The target is a PepSY domain-containing protein from Legionella.

Target sequence: MNPNTGDFINTNLKTTKYPISMLEAAQRIEDADYHTIFKIEAHGSQYEAKALGKEDKKIKLRIDANSGKIYILE

Starting nanobody, numbered sequentially along the chain: QVQLQESGGGTVQPGGSLKLSCSAAPEIFGSILTMGWFRQAPGQEREFVAGITRSRGSTYYADSVKGRFTISRDNAMNAVYLQMNSVKAEDTAVYYCAALLPRYSSGYETFDYYWGQGTQVTVSS

Predicted complex (target, then binder):
């Protein structure tokens, strides 16, 4: 391991091109009182997620990878 | 290869208690975003029971189990537990551990649920 190269070790789970990582997007979804994320995918500068919302109803969400804003997709 | 190992199922009398466990290898456990429990009774769809988040430890429960079941996470044991108290006949089901894990394939970043094998809980007199 060469710490001077700055290369990531065991960090393939956090690679991102945008200010909001997929991990951070998941955290923002949970902070907004959605839970039990079934899936989250990157689609360019957006994340699309399936989760449970109020009364445990399934809901689809979009999260902007630049701003972190959450949009409901119905 | 993802391996979630469930244990603790069995037969219990109404009003009784059971504790279910779900564990994973240490290298997998650290990558889990959320873990949870679902259940499936014969002829029914798999339904959410309880979930716990990685970073904040926030817990979520289906209305049918609130106040009776408690989910907890033990990072030292690489495990998540479901404490089932005051069990009822309608709690009879196969209980599945599920974990949200990153999945990479060519050009795609995805987090998907992975399921354990299931453990039977039977509530009977």
């Amino acid at each position: 391991m060469n710490p001077n190269t700055g290369d990531f070790i065991n960090t393939n789970l956090k690679t991102t091109k945008y200010p909001i990582s997929m991990l951070e997007a998941a955290q923002r979804i949970e902070d907004a009182d959605y839970h039990t994320i079934f899936k989250i995918e990157a689609h360019g500068s957006q994340y699309e997620a399936k989760a449970l919302g109020k009364e445990d109803k399934k809901i689809k969400l979009r999260i902007d990878a630049n701003s972190g804003k959450i949009y409901i997709l119905e | 290869q993802v391996q979630l190992q469930e244990s603790g199922g069995g037969t219990v009398q109404p009003g009784g208690s059971l504790k279910l466990s779900c564990s994973a290898a240490p290298e997998i456990f650290g990558s889990i975003l959320t873990m949870g429990w679902f259940r499936q009774a014969p002829g029914q769809e798999r339904e959410f029971v309880a979930g716990i988040t990685r970073s904040r430890g926030s817990t979520y429960y289906a209305d049918s189990v609130k106040g009776r079941f408690t989910i907890s996470r033990d990072n030292a044991m690489n495990a998540v537990y479901l404490q089932m108290n005051s069990v009822k006949a309608e709690d009879t089901a196969v209980y599945y551990c599920a974990a949200l894990l990153p999945r990479y394939s060519s050009g795609y970043e995805t987090f998907d649920y992975y399921w354990g094998q299931g453990t039977q809980v039977t509530v009977s007199s």

All structures and changes in binding described here are computed predictions, not laboratory measurements.

## Mutant 1

How does S55T+Y60S+D112Y compare with the starting nanobody?

Result: It is predicted to bind worse, with no reliable pose. In CDR2, the original Y60 rests against target H35 and S55 grazes target Q27, while D112 in CDR3 only brushes target F38 and K39. Losing the ring at 60 may matter, but the three effects cannot be separated.

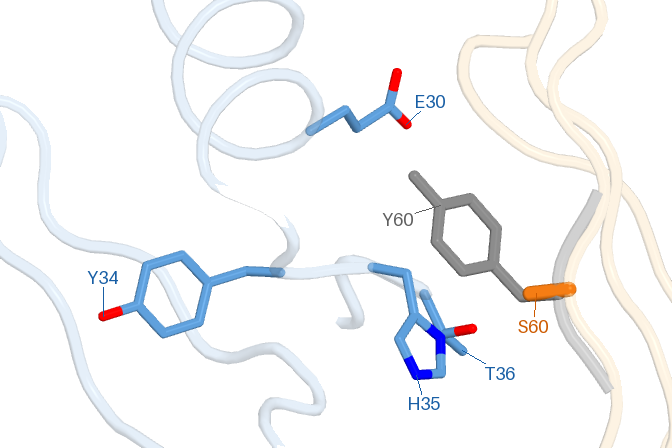
Y60S overlaid on the starting pose near target E30, Y34, H35 and T36, with the old side chain gray, the new orange and target residues blue. Throughout, dashed lines are the polar contacts of just the one model drawn; the discussion ignores those that don't recur across predictions.

## Mutant 2

What does L33I+L100M+E109N do to the starting design?

Result: The mutant scores below it and cannot be placed confidently. Originally, L33 in CDR1 touches target L23, L100 in CDR3 lies against target I37 and F38, and E109 shares a backbone hydrogen bond with target A42. Reshaping either leucine could disturb hydrophobic packing, though no replacement is isolated.

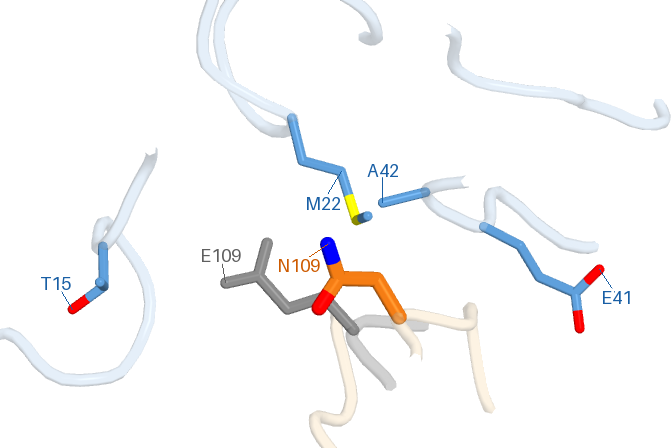
E109N overlaid on the starting pose near target T15, M22, E41 and A42.

## Mutant 3

What happens with P102F in CDR3?

Result: Binding is predicted to be worse, and the pose becomes uncertain. P102 has no lasting contact with the target, so lost contacts do not explain this. Proline restricts the backbone and may help shape the loop in this design.

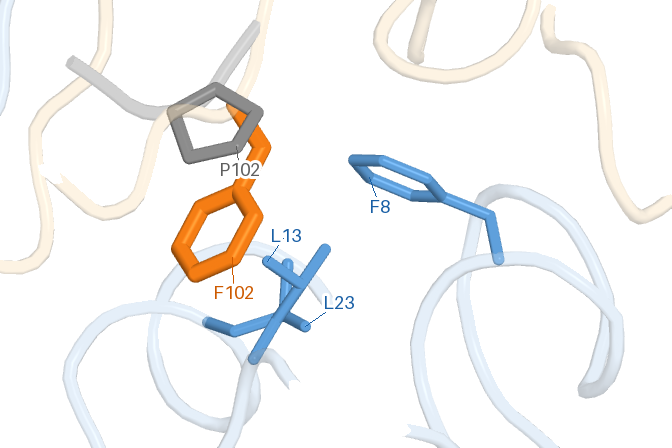
P102F with target F8, L13 and L23.

## Mutant 4

How does Y60M+P102D+Y104N fare?

Result: It scores below the starting design, without a dependable pose. Two rings are removed: Y60 from target H35, and Y104 in CDR3 from target N12. A charge also replaces the loop's proline. Any of these could be responsible.

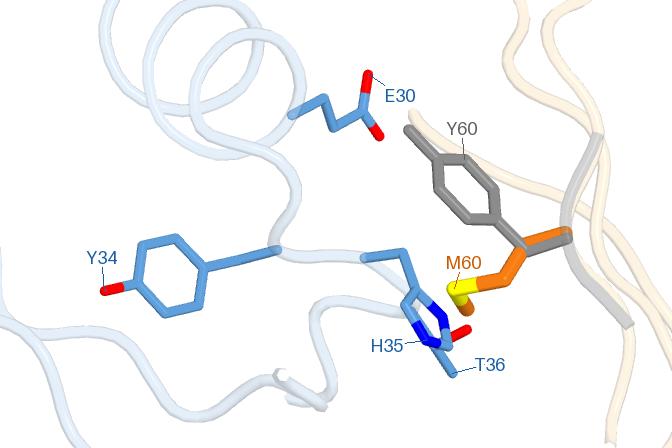
Y60M overlaid on the starting pose near target E30, Y34, H35 and T36.

## Mutant 5

What does P102M do alone?

Result: This mutant is predicted to bind worse and has no convincing placement. Flexible methionine and aromatic phenylalanine both falling short suggests that the starting loop benefits from proline's stiffness.

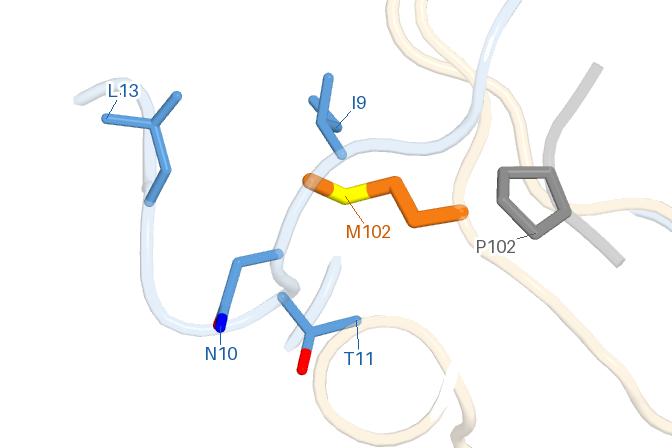
P102M with target I9, N10, T11 and L13.

## Mutant 6

What follows from L100E+F111W+Y113T, all in CDR3?

Result: The combination scores below the start, and no clear pose emerges. L100 and Y113 normally cover target T36, I37 and F38 between them. F111 meets target M22 and I40 and pairs its backbone with I40. Added charge, extra bulk or a lost ring could each disrupt this largely hydrophobic patch.

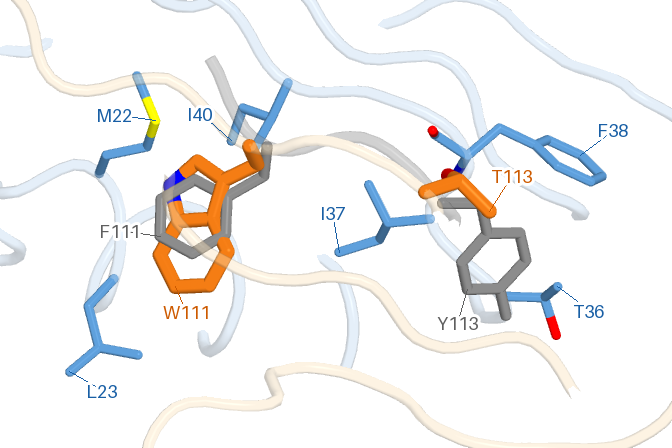
F111W and Y113T overlaid on the starting pose near target M22, L23, T36, I37, F38 and I40.

## Mutant 7

How does Y60W in CDR2 compare?

Result: It is predicted to bind worse, with an unsettled pose. Tryptophan is still aromatic, but its double ring may not fit where tyrosine meets target H35.

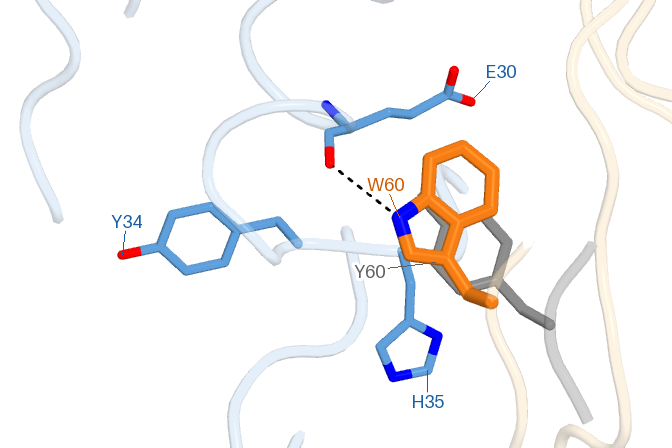
Y60W with target E30, Y34 and H35.

## Mutant 8

What is the effect of F111D in CDR3?

Result: The mutant scores below the starting design and lacks a trustworthy pose. Aspartate probably suits nonpolar target M22 and I40 poorly, since it offers little packing surface and its charge is costly to bury.

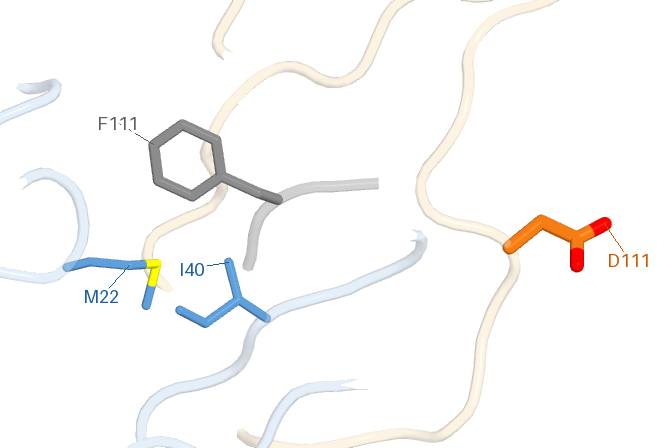
F111D overlaid on the starting pose near target M22 and I40.

## Mutant 9

What happens with Y60F, which removes only a hydroxyl?

Result: Predicted binding is worse, again without a reliable pose. The packing of Y60 on target H35 does not explain why the hydroxyl should matter. Every replacement tried here, alone or in combination, scores below tyrosine.

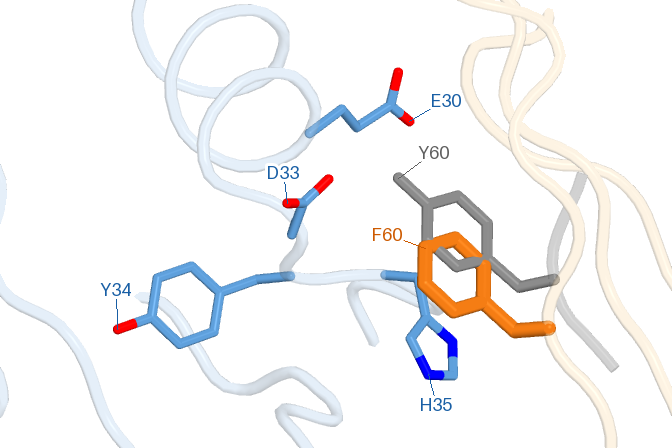
Y60F with target E30, D33, Y34 and H35.

## Mutant 10

How does S55F in CDR2 fare?

Result: It is predicted to bind far better and becomes the best design so far. Serine hardly reaches target Q27, whereas phenylalanine lies along the target helix at L23, A26, Q27 and E30, with a backbone hydrogen bond to E30. The ring appears to cover a surface that serine leaves open.

Elsewhere, the backbone of binder R54 also bonds to target E30, F111 reaches target L23, and D112 forms a salt bridge with target K39. E109 loses its bond to target A42.

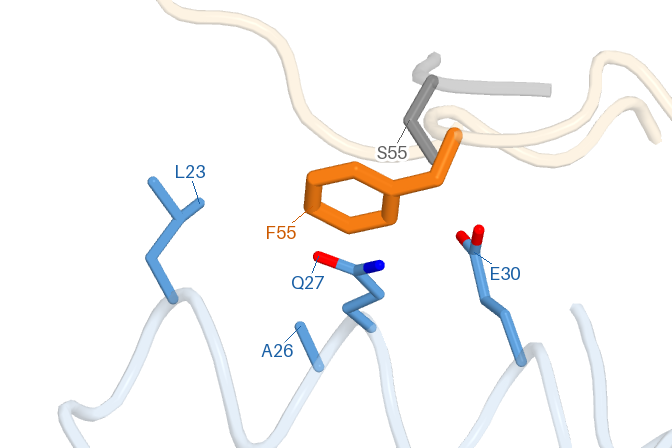
S55F with target L23, A26, Q27 and E30, the old binder overlaid on the new pose.

## Mutant 11

With F55 in place, what does F111Y do?

Result: It scores below the best design so far. Tyrosine keeps the contact with target M22 and the backbone bond to I40, but no longer packs against L23 or I40. Framework F38 also leaves the target's own F38. As with aspartate, a polar group seems ill suited to this hydrophobic spot.

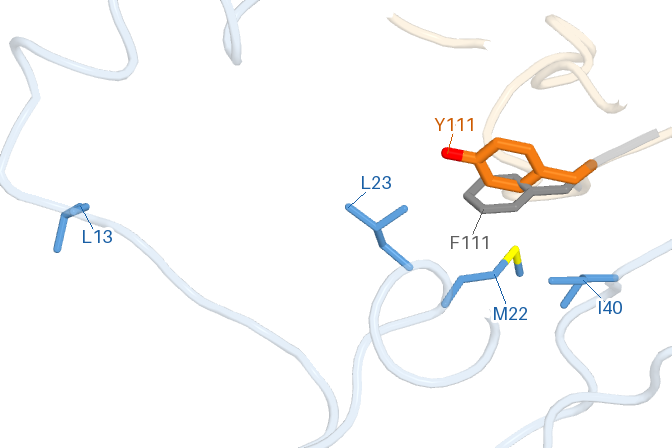
F111Y with target L13, M22, L23 and I40.

## Mutant 12

How does T110A in CDR3 affect the S55F design?

Result: It scores about level with that design and is not kept. Alanine touches target E41 just as threonine does, but the pose shifts. Binder R103 gains a salt bridge with target E41 while nearing the like-charged K39, and E109 regains its bond to target A42. Framework F38 and F111 lose contacts with target F38 and L23, respectively. Gains and losses may cancel.

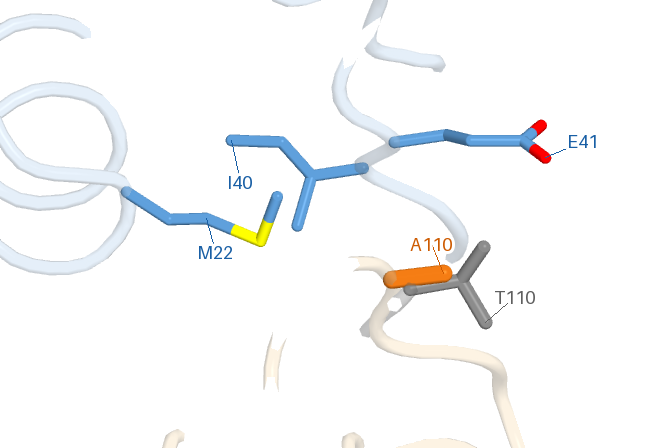
T110A with target M22, I40 and E41.

## Mutant 13

What does P102F+D112Q+Y113R do to the S55F design?

Result: The mutant scores far above it, and all three replacements carry forward. Where proline skims target F8 and I9, F102 packs against I9 and T11 and pairs its backbone with I9. CDR1 also engages this target loop, with I28 on F8 and G30 hydrogen bonding to T11.

Q112 gives up the salt bridge with target K39. R113 retains tyrosine's packing and backbone bond with target F38, adds contact with T36, and trades packing on I37 for a hydrogen bond to its backbone. Binder L33 leaves target L23. This mutant alone cannot apportion the credit.

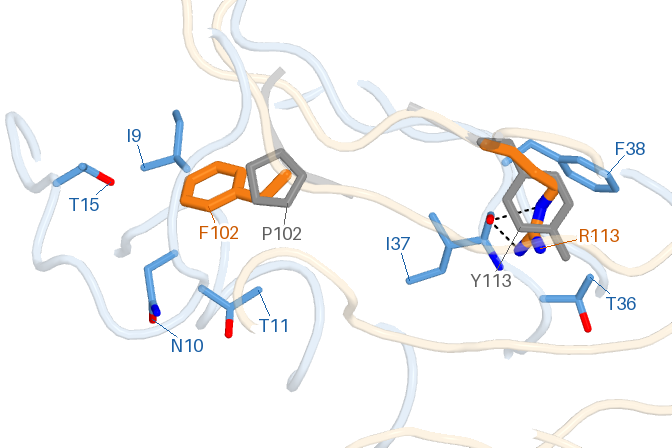
P102F and Y113R with target I9, N10, T11, T15, T36, I37 and F38.

## Mutant 14

What happens when F102P restores the proline?

Result: It is predicted to bind far worse than the best design so far. Position 102 loses steady contact, the pose shifts, and binder I28 and G30 release target F8 and T11. F102 therefore matters here, although P102F scores below the starting design when made alone. Its value seems to depend on F55, Q112 or R113. Proline also lacks the backbone NH needed to donate a hydrogen bond.

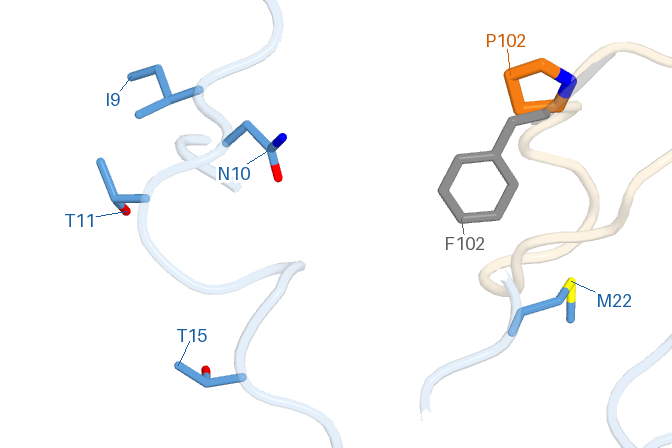
F102P with target I9, N10, T11, T15 and M22.

## Mutant 15

How does T110S compare with the best design so far?

Result: It is predicted to bind better and is carried forward. In this background threonine only brushes target M22, I40 and E41, while serine packs against E41. Binder F102 gains contact with target M22, though R113 loses target T36. Dropping a methyl group may let CDR3 settle more closely.

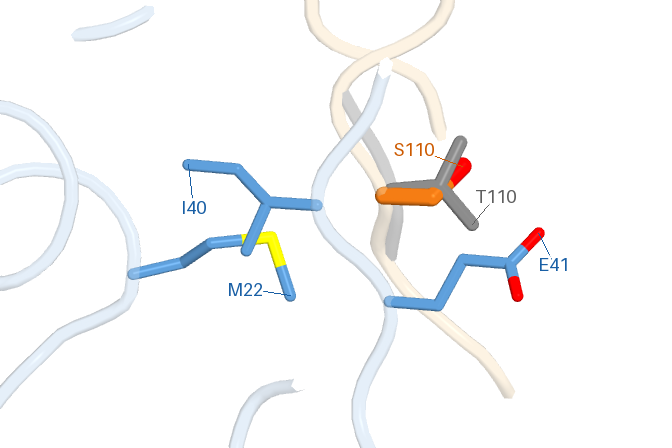
T110S with target M22, I40 and E41.

## Mutant 16

What is the effect of T34Q in CDR1?

Result: The mutant scores far below the best design so far and has no reliable pose. Threonine makes only a glancing contact with target E30, too little to explain the drop. The longer glutamine might crowd the interface or unsettle the binder's loops.

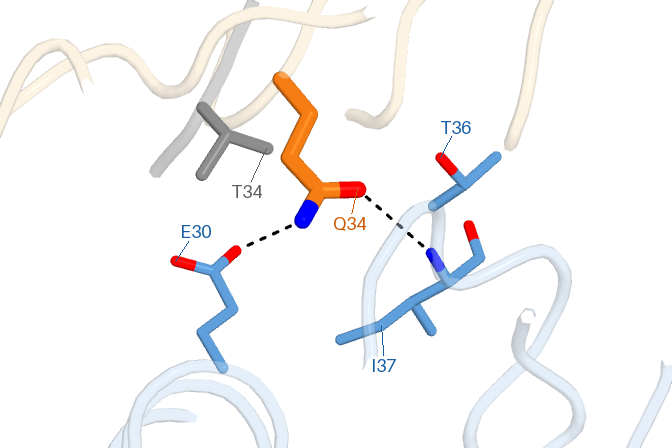
T34Q with target E30, T36 and I37.

## Mutant 17

How does Y104L in CDR3 fare?

Result: Binding is predicted to be worse. Tyrosine now packs on target I9 and shares a backbone bond with D7, while leucine holds no steady contact. Binder I28, R54 and F102 also lose contacts with target F8, T11 and M22, respectively. The broad ring may steady the target's N-terminal loop in a way leucine cannot.

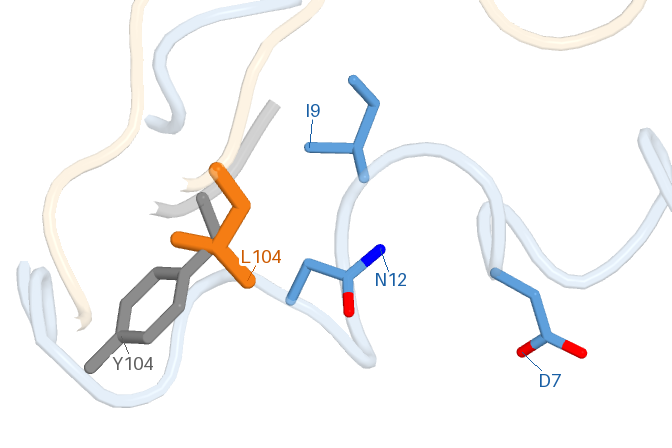
Y104L with target D7, I9 and N12.

## Mutant 18

What does S110G do?

Result: It scores far below the best design so far. Glycine loses the packing on target E41 and only skims M22 and I40. The pose shifts, and binder Y60, F102 and Y108 find new contacts with target D33, L13 and E41, respectively, but I28, G30 and R54 lose contacts at target F8 and T11. Alanine and serine both touch E41, so this position seems to need a small side chain, and glycine may also loosen the loop.

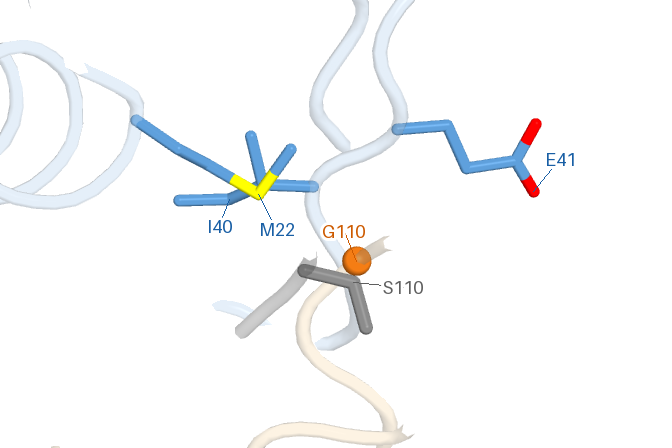
S110G with target M22, I40 and E41.

## Mutant 19

What happens with F55Y in CDR2?

Result: The mutant is predicted to bind far worse. Tyrosine keeps only target L23, losing the packing on A26, Q27 and E30 and the backbone bond to E30. Binder Y104 also comes off target I9. The added hydroxyl probably prevents the ring from lying along the helix.

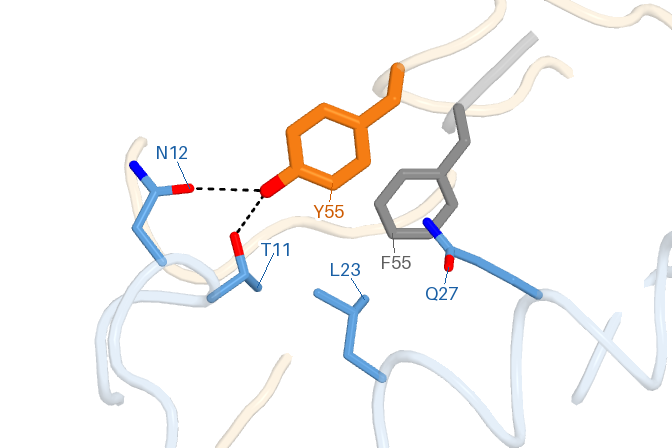
F55Y with target T11, N12, L23 and Q27, the old binder overlaid on the new pose.

## What the predictions favor

The best design overall is mutant 15, carrying S55F+P102F+T110S+D112Q+Y113R. It is predicted to bind far better than the start, with a confidently modelled interface.

Final sequence: QVQLQESGGGTVQPGGSLKLSCSAAPEIFGSILTMGWFRQAPGQEREFVAGITRFRGSTYYADSVKGRFTISRDNAMNAVYLQMNSVKAEDTAVYYCAALLFRYSSGYESFQRYWGQGTQVTVSS

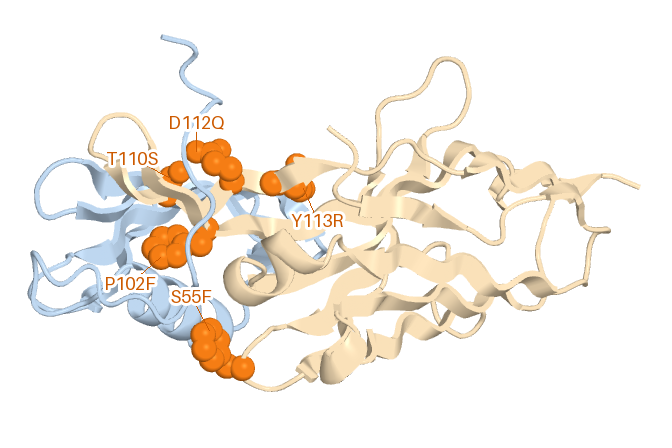
The final complex, with the target pale blue, the binder pale orange and side chains that differ from the start as orange spheres.

The predictions favor phenylalanine at binder 55, against the target helix from L23 to E30, and at 111, against target M22, L23 and I40. With the other replacements present, they also favor F102 and Y104, whose rings and backbones hold the target's N-terminal loop from D7 to T11, helped by CDR1.

Along the target strand from F38 to E41, the backbones of F111 and R113 supply hydrogen bonds, and a small side chain at 110, preferably serine, meets E41. Q112 also hydrogen bonds to E41, but neither it nor R113 is tested alone. The design retains Y60 on target H35, L100 on I37 and F38, the R56 salt bridge with D31, and packing by framework F38 and F48 around target T36.

The predictions argue against a hydroxyl on the rings at 55 and 111, aspartate at 111, glycine at 110, leucine at 104, glutamine at 34 and a return to proline at 102. In the starting design, they also disfavor swapping Y60 even for another aromatic residue.